# Minibinder variants against a cupin barrel protein

The target is a Cupin 2 conserved barrel domain-containing protein from the Patescibacteria group.

Target sequence: MKLHKKFNHDLPGVHVWGERGEVDIRINFGTFRAGEVFHPDPKHYHNDRTTYFCVLDGMLIVEVEGKEIIVNQDAMLEVSSMEVYRTIGVGGQGCIFVVIGSHNKPSRIVVEN

Starting binder sequence: EEEDEEEEEEEYRSKGNSLSAIAYRIFRKLRHVVRRAKANNEDSGSIPSEVQSAISALLSRLL

Predicted starting complex, target first:
């Protein structure tokens, strides 16, 4: 048995579980209230990670390969390795969501342009 | 699904520990936490802390 500690993400309101390099999975938890400012990620991809966006409440807006995708409550969006994506917003009522990654090693590759 | 036990065993091993199955299992458990909180008319402000507690519990048992 191993206790996984929570630590803060770089962004306010985002929490991460699983120490880098020690677990096979990464869990990010994000919470945004109505009217809170959402700062879009830069476009990026992973060459070895699948990413799941799971919306527990509200609405999350994700761009994948140039397409805007609305992830509604109770939906899960799977983004495969090599797909270029970014989180670009939340709905007007906010969003509570979980992001699940297939590993917890640094792997983000930012796309210029 | 299939009655072939060997094929079912291979499919089970492949799918039982796949990332998508694990992710969906985590999502379903957290969705239950949120749905229960809403059904009890809990303040929406308490839902984030309940989700965080559930994640911590899940990781202590699953990973």
């Amino acid at each position: 048995m191993k206790l996984h500690k929570k630590f803060n993400h770089d962004l306010p309101g985002v929490h991460v579980w699983g120490e880098r390099g020690e677990v096979d999975i990464r869990i990010n938890f994000g919470t945004f209230r109505a009217g809170e400012v959402f700062h879009p990620d830069p476009k990026h991809y992973h060459n070895d990670r699948t990413t799941y966006f799971c919306v527990l409440d509200g609405m999350l807006i994700v761009e994948v390969e140039g397409k805007e995708i609305i992830v509604n409550q109770d939906a899960m969006l799977e983004v495969s390795s090599m797909e270029v994506y970014r989180t670009i917003g939340v709905g007007g009522q906010g969003c509570i969501f979980v992001v699940i990654g297939s590993h917890n090693k640094p792997s983000r590759i930012v796309v210029e342009n | 699904e299939e009655e072939d036990e060997e094929e079912e065993e291979e499919e089970y091993r492949s799918k039982g520990n796949s990332l998508s199955a694990i992710a969906y299992r985590i999502f379903r458990k957290l969705r239950h936490v949120v749905r229960r909180a809403k059904a009890n008319n809990e303040d929406s402000g308490s839902i984030p802390s309940e989700v965080q507690s559930a994640i911590s519990a899940l990781l202590s048992r699953l990973l």

All structures and effects described here are computational predictions, and none comes from a binding measurement.

## 1. Position 27

With F to L at position 27, in the binder's second helix, computed binding goes down. In the parent, F27 covers a broad patch of target strands: C54, V55, L56, D74, A75 and M76. The variant cannot be placed reliably on the target. Leucine is still hydrophobic, so the patch probably needs the larger, flatter ring.

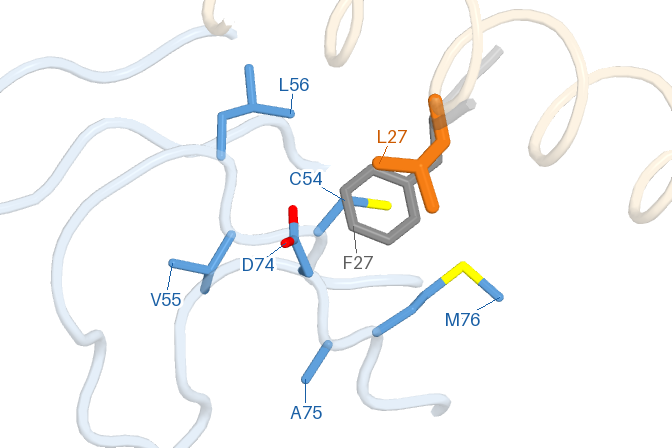
F to L at position 27 near target C54, L56, D74 and M76, with the old side chain in gray, the new one in orange and target residues in blue. Dashes in these pictures mark polar contacts in a single prediction; the description keeps to bonds found in a majority of the models.

## 2. Positions 30 and 52

This variant combines L to W at position 30 with Q to D at position 52, and the modelled interaction gets much weaker. The parent's L30, in helix 2, rests on target L56 and V98. Its Q52, in helix 3, hydrogen-bonds to target K6 and lies against H15, W17 and F29. No dependable complex emerges. Tryptophan may be too bulky or aspartate too short, but their effects cannot be separated.

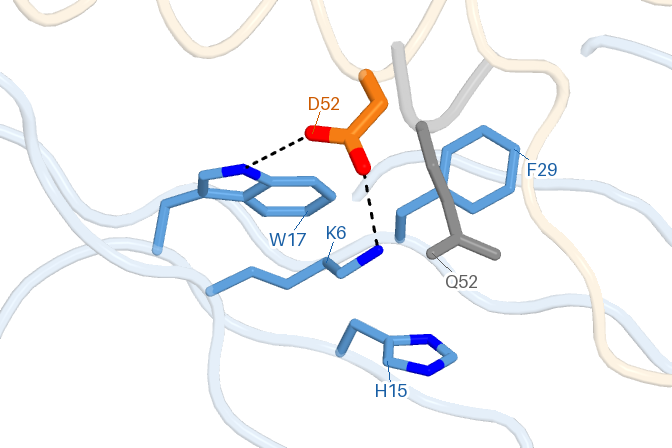
Q to D at position 52, with target K6, H15, W17 and F29.

## 3. Position 44

After S to W at position 44, the binder is predicted to bind more tightly. The serine, in helix 3, has no consistent partner, whereas tryptophan reaches target F29, T31 and I96. Covering more of this strand surface is the likely benefit. Other binder residues adjust: R31 forms a salt bridge with target D74, V34 gains target F29, P48 loses it, and V51 leaves target L56. This variant becomes the parent.

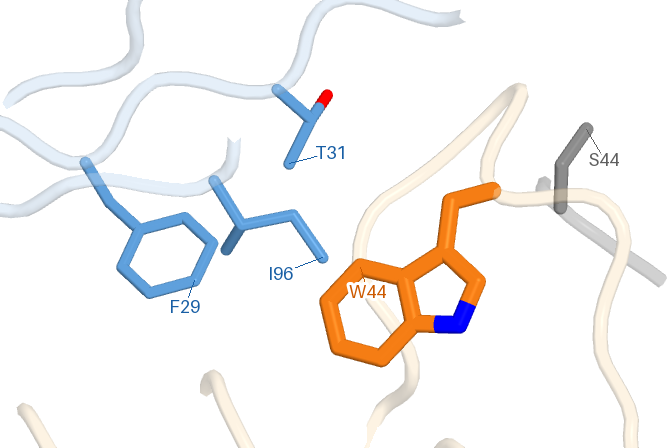
S to W at position 44, with target F29, T31 and I96 and the old binder overlaid on the new pose.

## 4. Positions 27 and 55

F to D at position 27 together with I to W at position 55 is computed to be strongly unfavorable. The variant has no well-defined placement. Aspartate would bring a negative charge to a largely nonpolar patch that also holds target D74. Tryptophan may crowd target W17, I27 and F29, which the parent's I55 touches. Either mutation could be responsible.

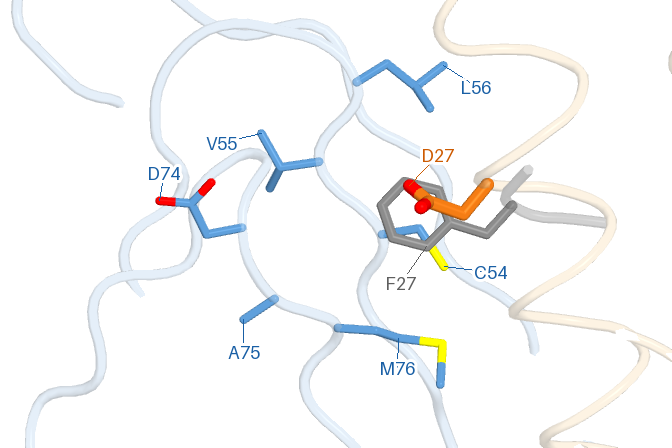
F to D at position 27, with target C54, V55, L56, D74, A75 and M76.

## 5. Positions 20 and 34

Two helix 2 mutations, S to W at position 20 and V to F at position 34, give a binder predicted to bind more weakly. W20 keeps the backbone hydrogen bond to target Y52 and adds M76. F34 retains target L56 and I96 but trades F29 for D57. Binder A23 gains target I100, while binder L19, F27 and L30 lose target Y52, A75 and L56, respectively. The added bulk may disturb how the helix sits.

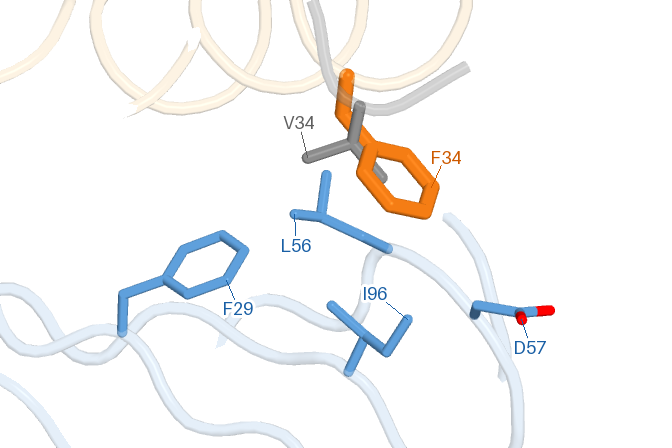
V to F at position 34, with target F29, L56, D57 and I96.

## 6. Positions 24, 45, 55 and 56

The mutations are Y to I at position 24, G to Y at position 45, I to E at position 55 and S to H at position 56. Computed binding falls sharply. In the parent, Y24 meets target M76, G45 grazes R33, I55 sits against W17, I27 and F29, and S56 hydrogen-bonds to W17 and the H4 backbone. The variant's position on the target is uncertain. Burying glutamate among nonpolar residues is a plausible cost, though nothing isolates it.

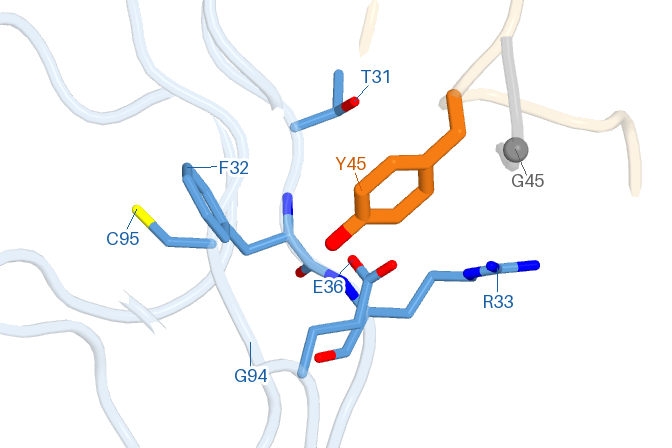
G to Y at position 45, near target T31, F32 and R33, with the variant overlaid on the earlier design's pose.

## 7. Positions 20 and 48

The modelled interaction gets stronger with S to A at position 20 and P to V at position 48. A20 stays against target Y52, though without the backbone hydrogen bond. V48 engages target F29 and T31, where the parent's proline has no lasting contact. Binder Y12 and A23 gain target M76 and I100, while R31 loses its salt bridge and V34 leaves target F29. Better nonpolar coverage may explain the gain, and both mutations are carried forward.

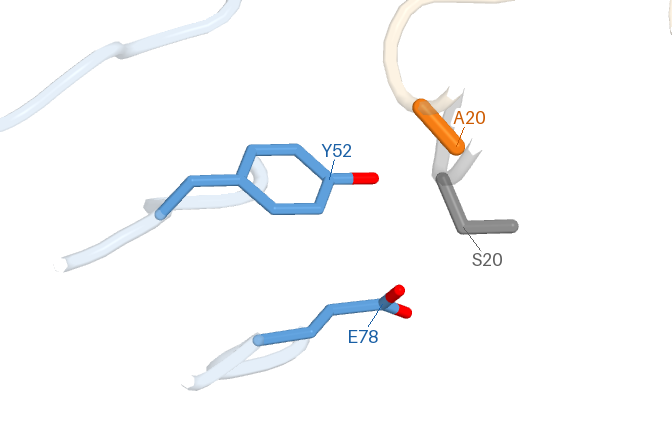
S to A at position 20, with target Y52 and E78.

## 8. Positions 55 and 63

Pairing I to V at position 55 with L to A at position 63 lowers computed binding. The shorter V55 keeps target I27 and picks up W17 but loses F29. At the binder's C-terminus, A63 gives up leucine's contact with target H4 and its backbone hydrogen bond with K2. Reduced coverage of F29 may matter, although the pair leaves this unresolved.

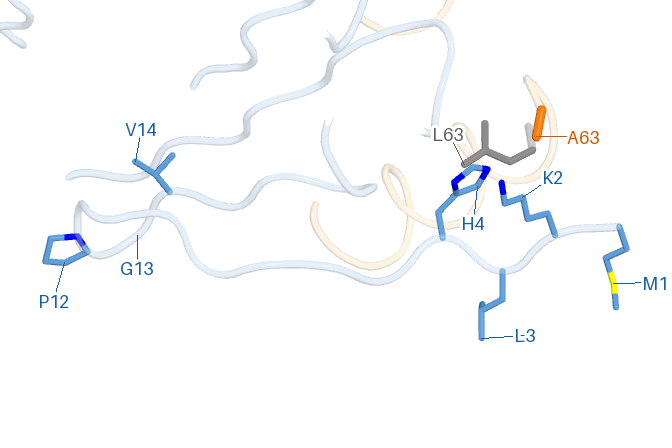
L to A at position 63, with target residues including K2, L3 and H4.

## 9. Positions 23, 35, 47 and 62

Here A to W at position 23 comes with R to K at position 35, I to W at position 47 and L to Y at position 62. The variant is predicted to bind far more weakly. The parent's A23 nestles against target Y52 and I100, R35 pairs with D74, I47 only brushes I96, and L62 has no regular partner. No trustworthy arrangement is found for the variant. Tryptophan may not fit where alanine does, but the other mutations could contribute.

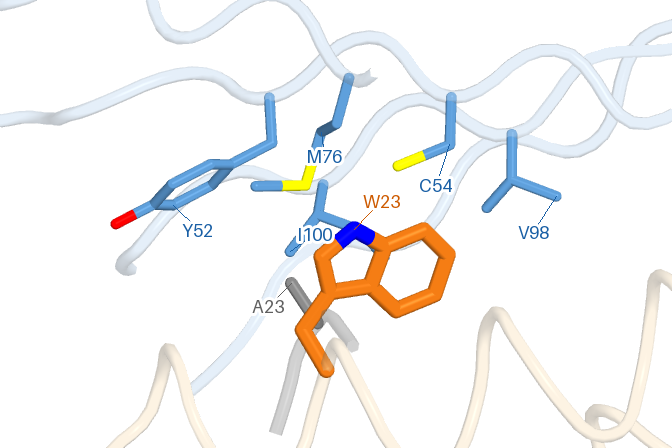
A to W at position 23, with target Y52, C54, M76, V98 and I100.

## 10. Positions 24, 52, 55 and 60

This variant has Y to Q at position 24, Q to S at position 52, I to V at position 55 and S to Y at position 60. The modelled interaction weakens greatly. Q24 settles against target M76, and Y60 reaches target M1. S52 and V55 both gain target W17 and lose F29. Binder Y12, A20 and I26 also lose target M76, Y52 and I27, respectively. As in variant 8, uncovering F29 is a possible cause.

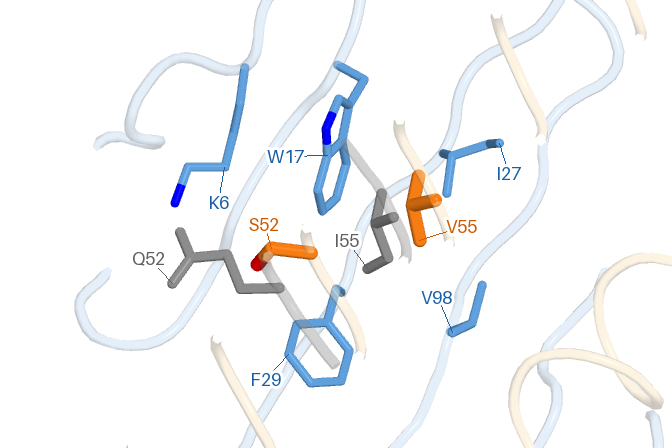
I to V at position 55 and Q to S at position 52, with target K6, W17, I27, F29 and V98.

## 11. Position 60

S to K at position 60 leaves computed binding about the same. The serine, late in helix 3, hardly reaches target L3, and lysine finds no stable partner. The pose moves and binder Y12 loses target M76, with little apparent cost. The parent is retained.

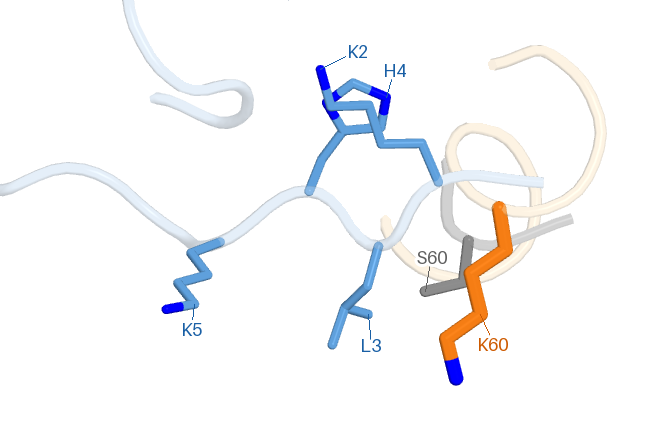
S to K at position 60, with target K2, L3, H4 and K5.

## 12. Position 63

With L to Q at position 63, predicted binding is essentially unchanged. The binder repositions, and glutamine exchanges leucine's contacts with target K2 and H4 for a faint one with V23. Those contacts appear dispensable, which points tentatively to V55 as the liability in variant 8. The mutation is not kept.

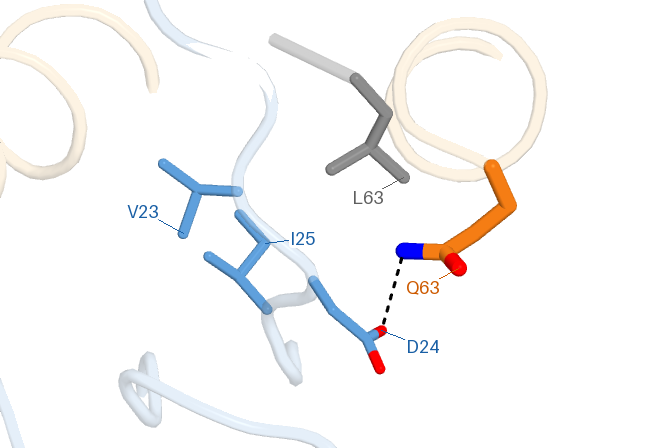
L to Q at position 63, with target V23, D24 and I25 and the old binder overlaid on the new pose.

## 13. Positions 45 and 52

G to D at position 45 plus Q to E at position 52 is computed to be roughly neutral. D45 forms a new salt bridge with target R33. E52 forms one with target K6, keeps F29 and adds W17. Binder L59 gains target H4, while Y12 loses target M76. Exposed charge pairs may only repay the cost of shedding water, and the parent stays.

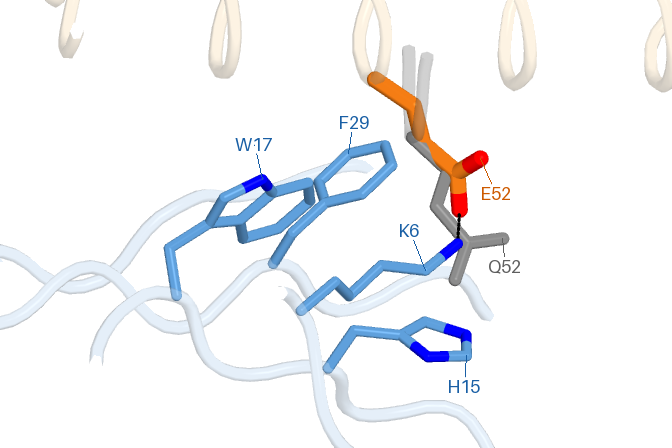
Q to E at position 52, with target K6, H15, W17 and F29.

## 14. Positions 18, 19, 45 and 63

The mutations are S to T at position 18, L to P at position 19, G to D at position 45 and L to N at position 63. Computed binding goes up. Position 18 remains without a steady partner. P19 keeps target Y52 and S102 but loses G101. D45 pairs with target R33, and N63 leaves K2 and H4 to skim V23 as the pose changes.

Proline can suit the start of a helix, and so may help at the head of helix 2. The R33 salt bridge also occurs in neutral variant 13, so the contacts do not clearly explain the gain. All four mutations enter the new parent.

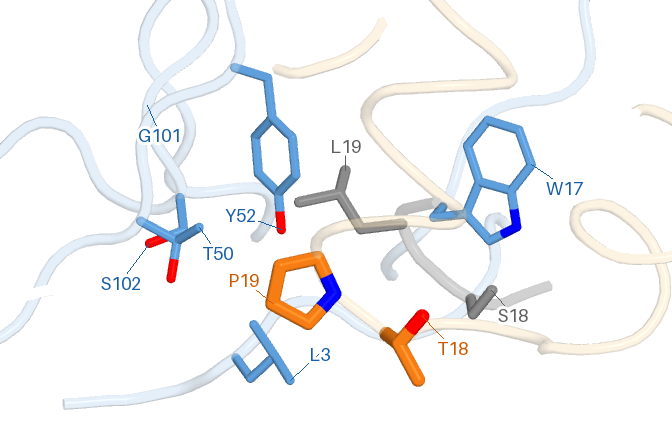
L to P at position 19 and S to T at position 18, with target residues including T50, Y52, G101 and S102.

## 15. Position 44

W to R at position 44 makes little difference to the modelled interaction. Tryptophan now lies against target F32, R33 and I96. Arginine keeps R33 and I96 and hydrogen-bonds to the F32 backbone. A long side chain that reaches this surface seems sufficient, even without a ring. The parent keeps W44.

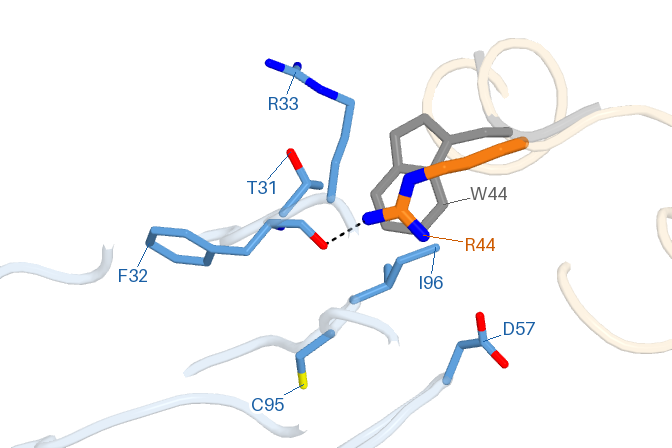
W to R at position 44, with target residues including F32, R33 and I96.

## 16. Position 63

Predicted binding holds level with N to S at position 63. Only asparagine's marginal contact with target V23 disappears, consistent with a terminal residue that contributes little. N63 is retained.

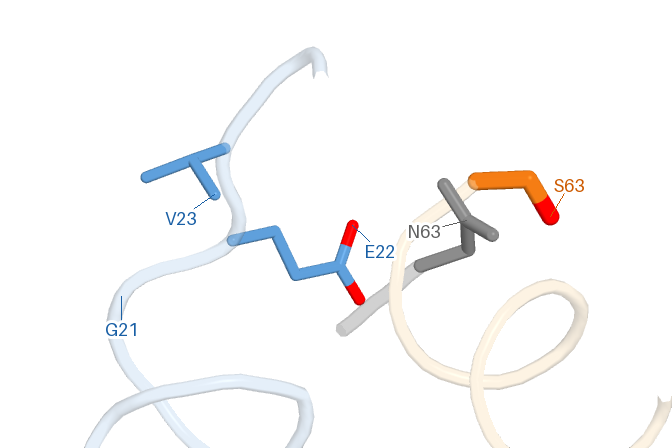
N to S at position 63, with target G21, E22 and V23.

## 17. Position 61

The charge reversal R to E at position 61 has no clear effect on computed binding. The pose shifts, but neither side chain holds a contact with the target, which probably explains the tolerance. The mutation is not adopted.

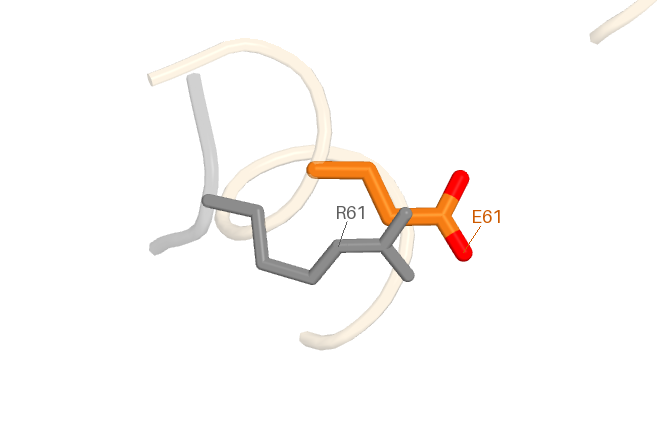
R to E at position 61, with the old binder overlaid on the new pose and no target residue near enough to draw.

## The resulting design

Variant 14 is the best design overall. It has a confidently modelled interface and is predicted to bind much more tightly than the starting binder. It carries T18, P19, A20, W44, D45, V48 and N63.

Final binder sequence: EEEDEEEEEEEYRSKGNTPAAIAYRIFRKLRHVVRRAKANNEDWDSIVSEVQSAISALLSRLN

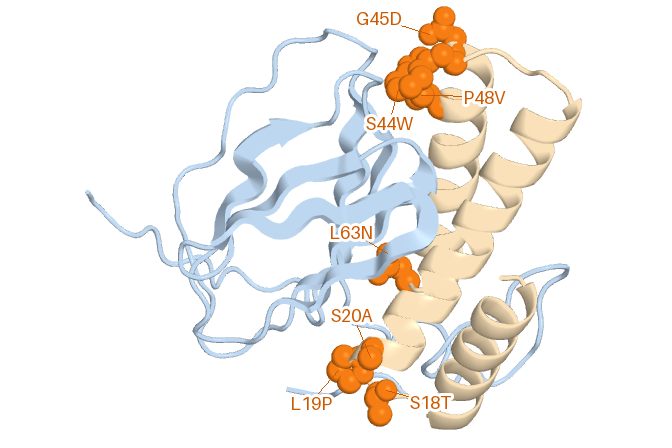
The final complex, with the target in pale blue, the binder in pale orange and side chains that differ from the start as orange spheres.

## What the target wants from a binder

The predictions favor two helices covering the target's largely nonpolar strands. In helix 2, they favor an aromatic ring at position 27, over target C54 to L56 and D74 to M76. This is the clearest requirement, since leucine alone lowers computed binding. Around it, the best design uses compact P19, A20 and A23 against target Y52, and aliphatic I26, L30 and V34 against target I100, V98 and L56. Binder R35 and K38 complement target D74 and D57.

In helix 3, the predictions favor a long side chain at position 44, tryptophan or arginine, reaching target I96. They also favor covering target F29, through valine at position 48, glutamine or glutamate at 52, and isoleucine at 55. Binder D45 pairs with target R33, although its separate benefit is unproven. Positions 60, 61 and 63 tolerate the polar replacements tried singly.

The patterns to avoid are added bulk at positions 20, 23, 30, 34 and 55, acidic residues at 27 or 55, and shorter side chains at 52 or 55. These warnings come from combined mutations, so each is less certain than the predicted preference for F27.